# Mutating a minibinder against a Lachnospiraceae HMA domain

The target is an HMA domain-containing protein from Lachnospiraceae.

Target sequence: MVSDSGDITFHKGDKLHIVIDGMMCGMCESHIKDAIRKAVPEAKDVTASHESGEAGFTMAEEENREVLIGKLHAAIDPLGYRIIGDIGVKH

Starting minibinder: SLRDRIIRRLRGLSFREFDRIMRRYREEFRGEFGRRAIRSYADNYLRRHPEFRDDFDEYERNMERYLQ

Backbone model:
């Protein structure tokens, strides 16, 4: 998966993919899903898996790429988890 | 001991708070102290919430590796 670095906007329907270090069990998955829902209240199909180390959701509205990425970091980083690499759209 | 006192205080935390503390103070919880803290927390939690036994088994294994 390659992020669309030339596009300044995440579009409605985009399926965002987040690689996260540090999810250890199902309870950690709940932390991540809650953080995503706080950061992006309109997010659809919120998922998190400690087995794969991946989380994701579907955009309900378009939003500026850097603003959205900043909100996700602000919600997740204080919990002690670490986002790895670029957040991008999964096809 | 100070370490025993810390372990007792950790048992009063929610899992979210406990997990955050283990990560924030990773260096202090390396090795046997971290293993003791996790086991003590899990045993106490599971008395009231036994349905999370598998989750805590996974957490213990993975977090012990993370803390090393």
């Amino acid at each position: 998966m390659v992020s669309d670095s030339g596009d300044i906007t995440f579009h409605k329907g985009d399926k965002l993919h987040i690689v996260i270090d540090g999810m250890m069990c199902g309870m950690c998955e709940s932390h991540i899903k809650d953080a995503i829902r706080k950061a992006v209240p309109e997010a659809k199909d919120v998922t998190a898996s400690h087995e794969s180390g991946e989380a994701g959701f579907t955009m309900a509205e378009e939003e500026n790429r850097e603003v959205l990425i900043g909100k996700l970091h602000a919600a997740i980083d204080p919990l002690g988890y670490r986002i790895i690499g670029d957040i991008g759209v999964k096809h | 001991s100070l370490r025993d006192r810390i372990i007792r205080r950790l048992r009063g935390l929610s899992f979210r708070e406990f997990d955050r503390i283990m990560r924030r103070y990773r260096e202090e919880f390396r090795g046997e102290f971290g293993r003791r803290a996790i086991r003590s927390y899990a045993d106490n939690y599971l008395r009231r919430h036994p349905e999370f036994r598998d989750d805590f088994d996974e957490y213990e294994r993975n977090m012990e590796r993370y803390l090393q």

Every structure and binding outcome here is a model's prediction, and none has been measured in an experiment.

## Glu58 to Gln, Tyr66 to Asp

What happens when the binder's fourth helix takes Glu58 to Gln and Tyr66 to Asp? The mutant ranks worse than the starting design, which remains the incumbent, the best design so far.

Glu58 originally hydrogen-bonds to target His50, close to the like-charged target Glu51, while Tyr66 rests against target Met24. Gln should relieve the repulsion, but a short, charged Asp is probably a poor partner for methionine. The model cannot place this mutant reliably, so its contacts are unknown.

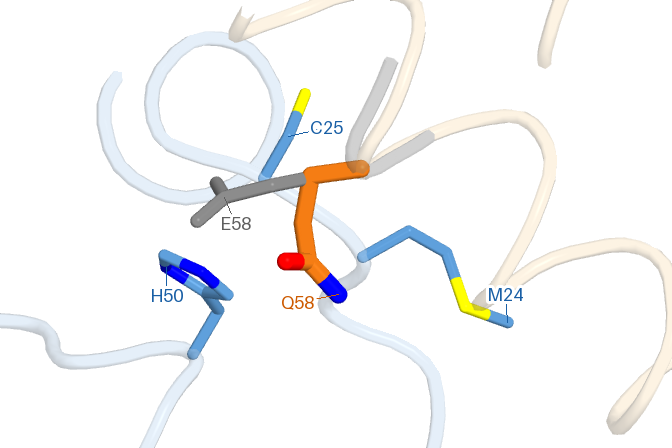
Glu58 to Gln, overlaid on the earlier pose, with the old side chain gray, the new one orange, and target Met24, Cys25 and His50 blue. These views use one predicted model apiece and draw its polar contacts as dashes; the description keeps to bonds found in a majority of the models.

## Arg23 to His, Asp55 to Gln, Glu58 to Tyr, Tyr59 to Val

How does the binder fare with Arg23 to His, Asp55 to Gln, Glu58 to Tyr and Tyr59 to Val? It is predicted to bind more weakly, and the starting design stays.

In the incumbent, Arg23 reaches from helix 2 to hydrogen-bond with the backbone of target Gly22. On helix 4, Asp55 touches target Cys25 and Met27, and Tyr59 covers target Met24, Cys25 and Cys28. The shorter His and Val may not span those distances, though there is no dependable pose to check.

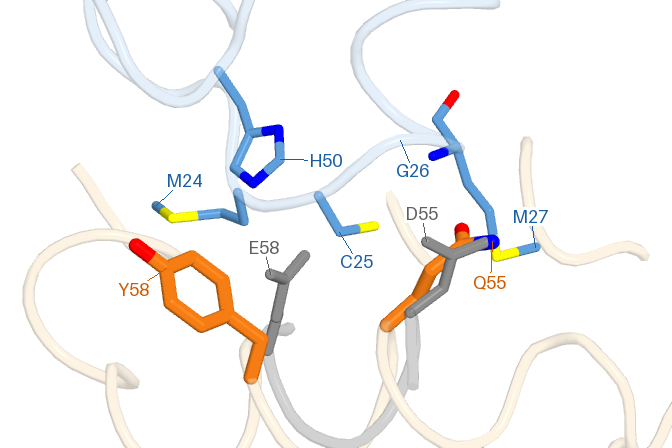
Asp55 to Gln and Glu58 to Tyr, overlaid on the earlier pose beside target Cys25, Met27 and His50.

## Asp19 to His, Phe52 to Asp, Glu58 to Leu, Tyr66 to Trp

What about Asp19 to His, Phe52 to Asp, Glu58 to Leu and Tyr66 to Trp? This mutant ranks better and becomes the incumbent.

On helix 2, Asp19 hydrogen-bonds to target Tyr81, whereas His19 lies against target Tyr81 and Cys28 and bonds to the backbone of target Gly22. Binder Arg23 gives up its own bond to that backbone, gaining a salt bridge with target Asp21 and a hydrogen bond to the backbone of target Gly80.

Leu58 trades a hydrogen bond and a nearby like charge for packing against target Cys25 and His50. Trp66 keeps the contact with target Met24, while Asp52, in a loop, only grazes target Met27, where Phe had rested. The rearranged polar network plausibly helps, but no mutation is tested alone.

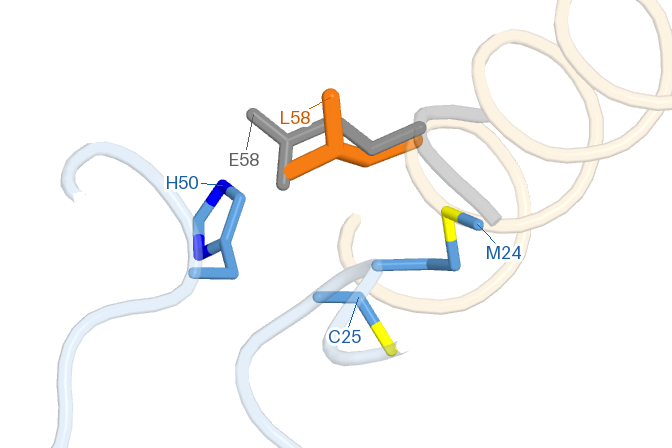
Glu58 to Leu, with target Met24, Cys25 and His50.

## Phe15 to Trp, Arg16 to Thr

Where do Phe15 to Trp and Arg16 to Thr, neighbors on helix 2, leave the binder? It ranks far worse, and neither mutation is kept.

Trp15 meets the same target residues as Phe: Met27, Cys28 and His31. Thr16 retains Arg's contact with target His31 but loses target Leu79. These modest differences hardly explain so large a drop, although the bulkier indole may sit awkwardly.

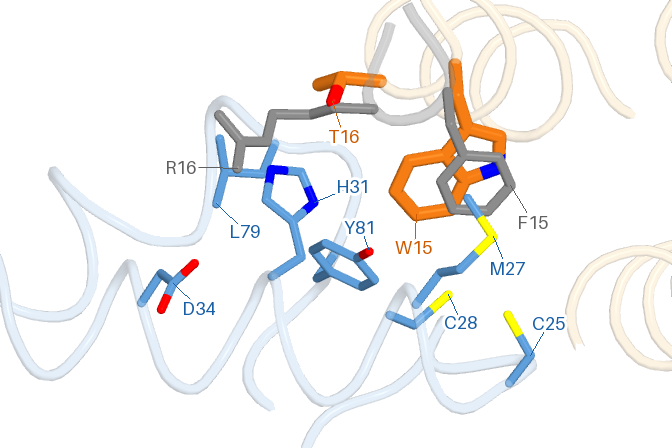
Phe15 to Trp and Arg16 to Thr, with target Met27, Cys28, His31 and Leu79.

## Arg16 to Thr, Ile21 to Thr, Leu58 to Glu

And if Arg16 to Thr comes with Ile21 to Thr and Leu58 to Glu? The mutant is predicted to bind more tightly, so all three are carried forward.

Here Thr16 hydrogen-bonds to target His31 and keeps the contact with target Leu79, as suits a side chain with both a hydroxyl and a methyl group. Binder Arg20 gains a bond to the backbone of target Pro78. Glu58 recovers its bond to target His50, again near target Glu51, while binder Asp55 loses its contact with target Cys25 and its backbone bonds to target Gly26 and Met27. Position 21, on helix 2, makes no lasting contact either way. Since Thr16 is tolerated here, Trp15 looks the likelier cause of the previous drop.

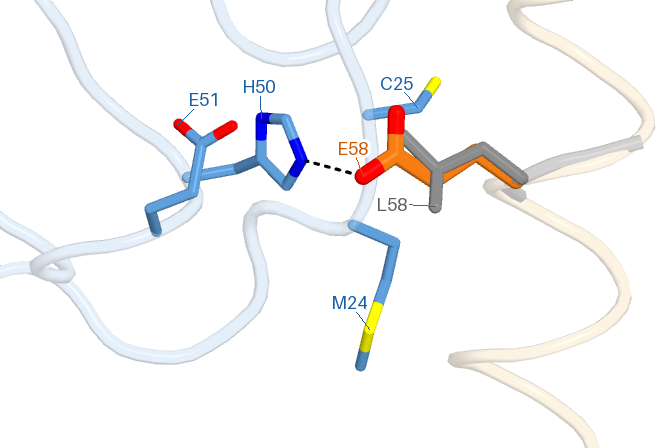
Leu58 to Glu, with target Cys25, His50 and Glu51.

## Leu2 to Arg, His19 to Asn, Glu60 to Arg, Trp66 to Tyr

Do Leu2 to Arg, His19 to Asn, Glu60 to Arg and Trp66 to Tyr help or hurt? By the model, this mutant is less likely to bind, and the incumbent holds.

Positions 2 and 60, on helices 1 and 4, do not engage the target, and either ring at 66 touches target Met24. The clearest change is at 19, where Asn loses the bond to target Gly22 and only brushes target Tyr81. It may be too small to replace the histidine ring.

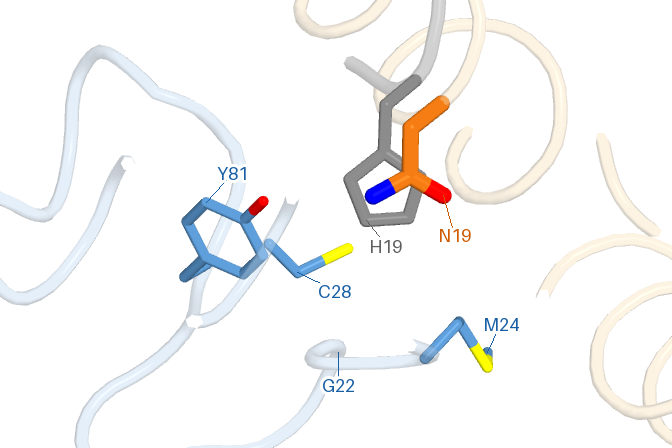
His19 to Asn, with target Gly22, Met24, Cys28 and Tyr81.

## His19 to Asp, Ala42 to Met

What follows from His19 to Asp together with Ala42 to Met? The design ranks far worse and is set aside.

No reliable complex emerges. Asp lacks the ring that lies against target Tyr81, and its carboxylate cannot donate a hydrogen bond to a backbone carbonyl. Yet the starting design accommodates Asp19, so Met42 may share the blame: it adds bulk to helix 3 at a site with no steady target contact and could disturb the fold.

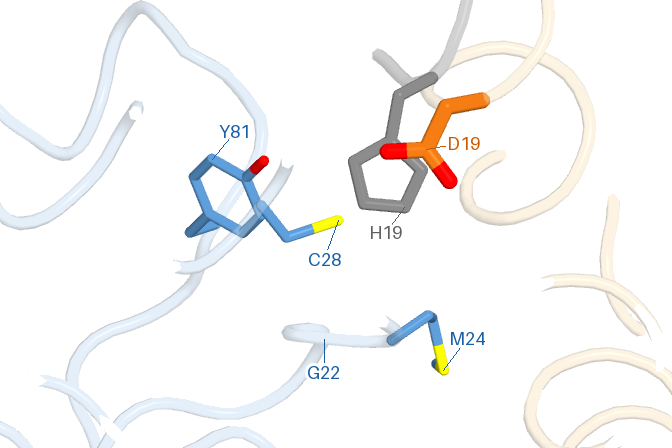
His19 to Asp, with target Gly22, Cys28 and Tyr81.

## Arg23 to Gly, Asp55 to Asn, Tyr59 to Phe

How do Arg23 to Gly, Asp55 to Asn and Tyr59 to Phe compare with the incumbent? Predicted binding is far weaker, so nothing changes hands.

Gly removes the side chain that links target Asp21 and Gly80, and it tends to loosen helices. The other mutations are subtler, removing a charge beside target Gly26 and Met27 and a hydroxyl from the ring over the target's cysteines. Gly23 is the natural suspect, but the mutant's placement is too uncertain to tell.

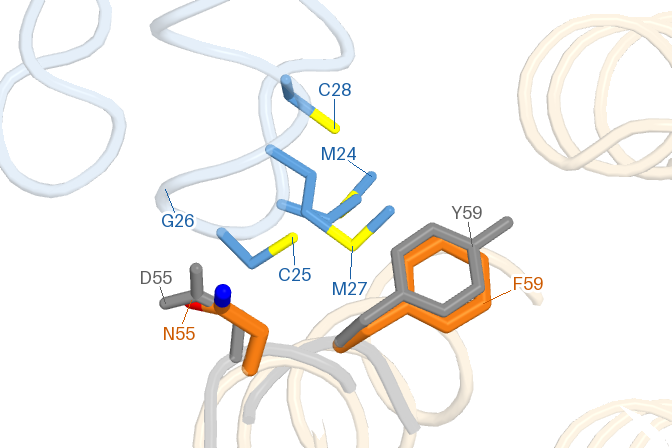
Asp55 to Asn and Tyr59 to Phe, with target Met24 through Cys28.

## Arg23 to Lys, Glu58 to Tyr

What does the model make of Arg23 to Lys with Glu58 to Tyr? It ranks the pair far worse, leaving the incumbent in place.

Lys keeps the positive charge but lacks arginine's broad guanidinium group, which may be needed to engage target Asp21 and Gly80 together. Tyr58 also replaces the carboxylate that bonds to target His50. Either loss could matter, and the model offers no trustworthy pose.

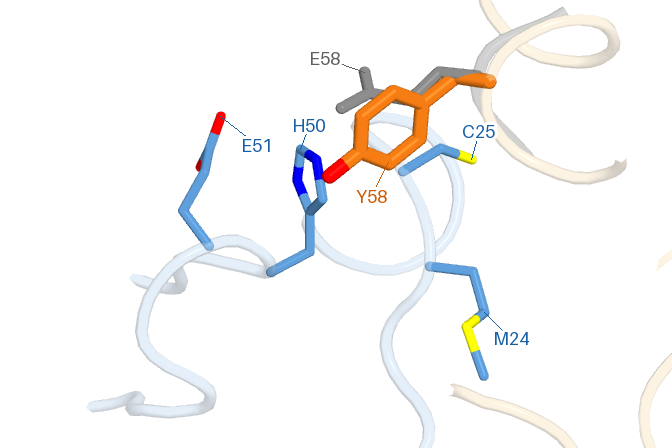
Glu58 to Tyr, overlaid on the earlier pose near target His50 and Glu51.

## His19 to Asn, Asp52 to Phe

Which way do His19 to Asn and Asp52 to Phe move the design? It ranks worse, and both are dropped.

Phe52 touches target Met27, as Asp52 does in the incumbent. Asn19 hydrogen-bonds to target Tyr81 but gives up the backbone of target Gly22, and binder Arg23 loses its packing against target Asp21. Both Asn19 mutants thus lack the same backbone bond, which suggests that histidine suits this spot better.

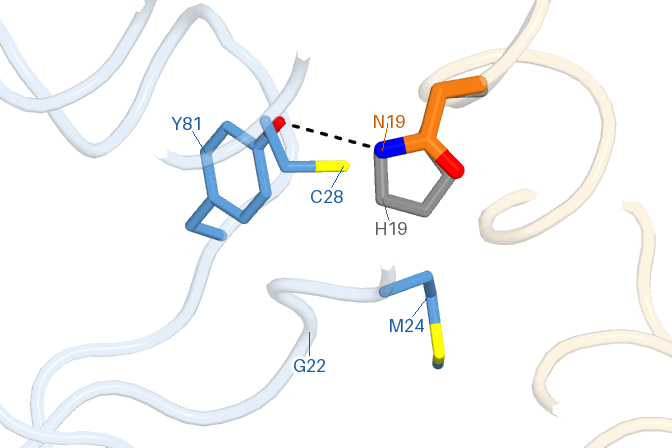
His19 to Asn, beside target Gly22, Met24, Cys28 and Tyr81.

## Arg23 to Asn, Asp55 to Glu, Phe56 to Gln

What should we expect from Arg23 to Asn, Asp55 to Glu and Phe56 to Gln? The model finds this mutant far less likely to bind, and the incumbent stays.

Asn23 touches target Gly80 but makes neither the salt bridge nor the backbone bond. Gln56, on helix 4, scarcely reaches target Met27, against which Phe had packed. Binder Tyr45 loses that methionine too, while Thr16 loses target Leu79 and Arg20 its bond to target Pro78.

There are gains: Glu55 bonds to the backbone of target Gly26 and Met27, Trp66 bonds to target Asp21, and His19 touches target Cys28. These apparently cannot repay the lost arginine contacts and nonpolar packing.

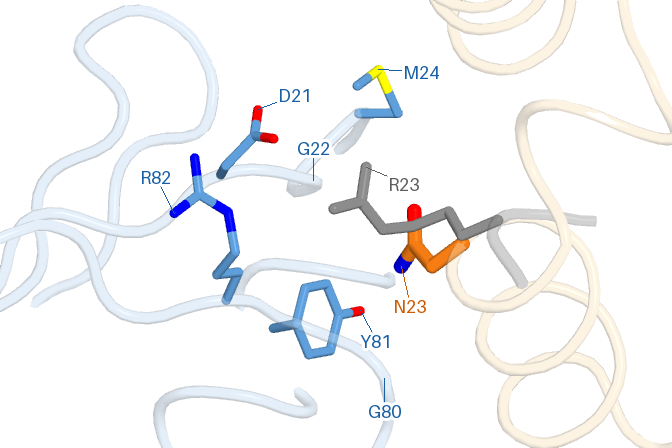
Arg23 to Asn, with target Asp21, Gly22, Gly80 and Arg82.

## Glu58 to Arg, Tyr59 to Phe, Met63 to Tyr, Trp66 to Arg

Suppose helix 4 takes Glu58 to Arg, Tyr59 to Phe, Met63 to Tyr and Trp66 to Arg: what then? The mutant ranks far worse and is discarded.

Arg58 might complement target Glu51, but the other mutations all alter residues that surround target Met24. A rigid ring at 63 and a charge at 66 could spoil that largely nonpolar enclosure. This remains an inference, as the model settles on no convincing arrangement.

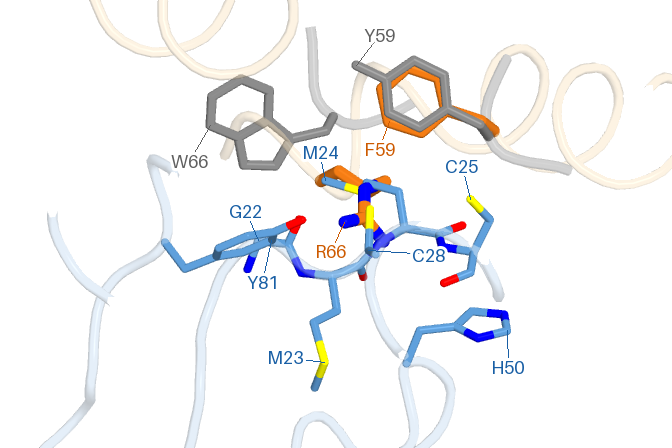
Trp66 to Arg and Tyr59 to Phe, overlaid on the earlier pose around target Met24, Cys25 and Cys28.

## Arg23 to His, Asp55 to Val

How does the binder respond to Arg23 to His and Asp55 to Val? It is predicted to bind far more weakly, so the incumbent is retained.

His is shorter than Arg and mostly neutral, making the salt bridge with target Asp21 hard to preserve. Val puts a branched, nonpolar group where Asp meets target Gly26 and Met27. Both are plausible costs, though the new contacts cannot be established.

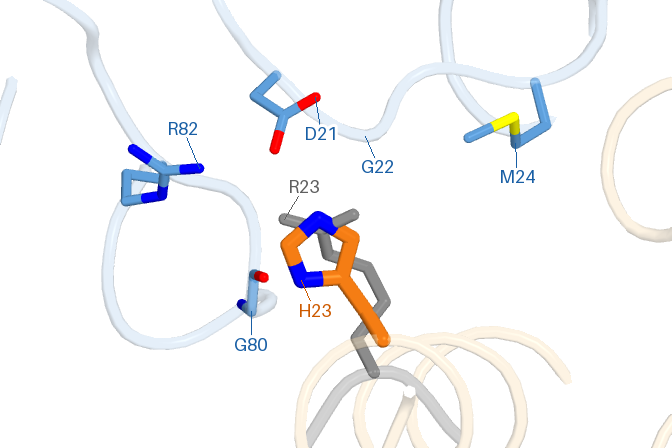
Arg23 to His, with target Asp21, Gly22, Gly80 and Arg82.

## Glu58 to Phe, Tyr59 to Arg

What comes of Glu58 to Phe beside Tyr59 to Arg? This pair ranks far worse and is not carried forward.

Phe's side chain cannot hydrogen-bond to target His50 as Glu does, and Arg brings a charge to the patch formed by target Met24, Cys25 and Cys28. Such sulfur-containing side chains generally pair well with aromatic rings, so losing Tyr59 may be costly. No credible pose is available to confirm it.

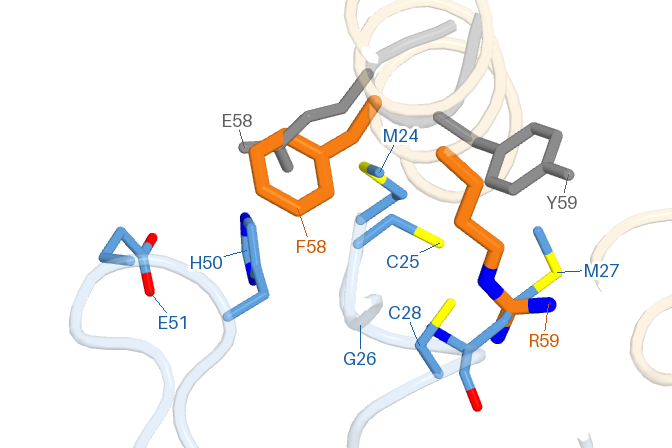
Glu58 to Phe and Tyr59 to Arg, overlaid on the earlier pose with target Met24, Cys25, Cys28 and His50.

## Arg9 to Leu, Phe56 to Met

Where does a mutant with Arg9 to Leu and Phe56 to Met land? It ranks better and takes over as the incumbent.

Met56 rests against target Met27 just as Phe does, and position 9, on helix 1, has no steady target contact in either form. The contacts therefore do not explain the gain. Flexible Met may fit more comfortably, or Leu may stabilize the binder itself.

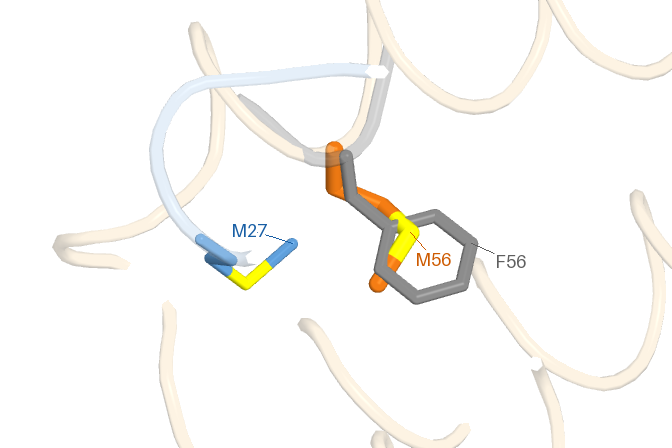
Phe56 to Met, with target Met27.

## Phe15 to Met, Arg20 to Gln, Tyr59 to Phe, Asn62 to Asp

What is the effect of Phe15 to Met, Arg20 to Gln, Tyr59 to Phe and Asn62 to Asp? Binding becomes far less likely, by the model, and the incumbent stands.

All four positions touch the target in the incumbent. Phe15 and Tyr59 both meet target Cys28 and neighboring side chains, while Arg20 and Asn62 bond to the backbone of target Pro78 and Met24, respectively. Gln has less reach than Arg, and Asp lacks Asn's hydrogen-bond donor, so both helices may lose anchors. The mutant's pose is too doubtful to say which.

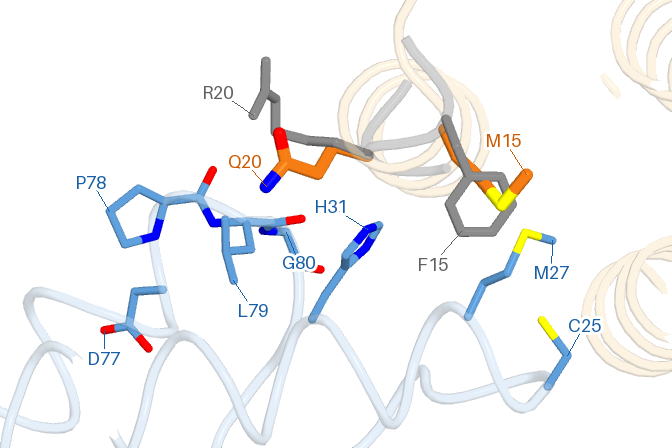
Phe15 to Met and Arg20 to Gln, overlaid on the earlier pose with target Met27, His31, Pro78 and Leu79.

## Leu2 to Arg, Tyr41 to Phe, Arg48 to Gln, His49 to Asn

How do Leu2 to Arg, Tyr41 to Phe, Arg48 to Gln and His49 to Asn turn out? The mutant is predicted to bind more tightly and becomes the incumbent.

Position 2 lies on helix 1, positions 41 and 48 on helix 3, and position 49 in the following loop. None touches the target consistently before or after, so the contacts offer no explanation. An effect on the binder's own fold is possible.

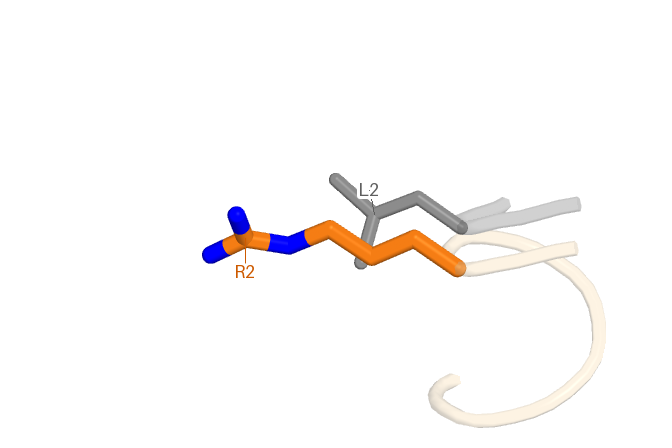
Leu2 to Arg, with no target residue near enough to be drawn.

## What this target wants from a binder

That last mutant is the best design overall, ranking far better than the start and having a confidently predicted interface.

Final sequence: SRRDRIIRLLRGLSFTEFHRTMRRYREEFRGEFGRRAIRSFADNYLRQNPEDRDDMDEYERNMERWLQ

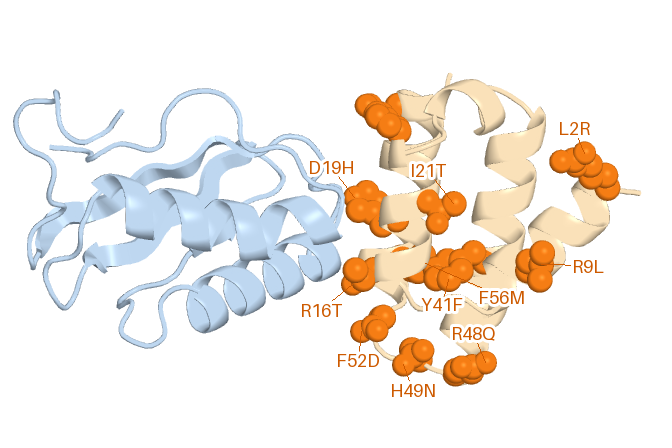
The whole final complex, with the target pale blue, the binder pale orange and the side chains that differ from the start as orange spheres.

So what do the predictions favor? Because mutations always come in groups here, each preference is an inference.

First, they favor aromatic and nonpolar cover for the target's sulfur-rich stretch from Met24 to Cys28. Binder Tyr59, Met63 and Trp66 surround target Met24, while binder Phe15, Tyr45 and Met56 gather around target Met27, joined by Asp52 and Asp55. Tyr or Trp at 66 and Phe or Met at 56 preserve these contacts. Every mutant that replaces Phe15 or Tyr59 ranks worse, even with another aromatic residue.

Second, they favor particular polar partners along binder helix 2: Thr16 for target His31, His19 for target Gly22 and Tyr81, Arg20 for the backbone of target Pro78, and Arg23 for target Asp21 and Gly80. On helix 4, Asn62 bonds to the backbone of target Met24 and Glu58 to target His50, although Leu58 also appears in an improved mutant.

The predictions argue against exchanging Arg23 for a shorter residue or even Lys, replacing His19 with Asn or Asp, and putting a charge at 59 or 66 or a polar Gln at 56. Positions away from the interface leave room for improvement, and the favored designs keep both the polar anchors and the cover over the target's methionines.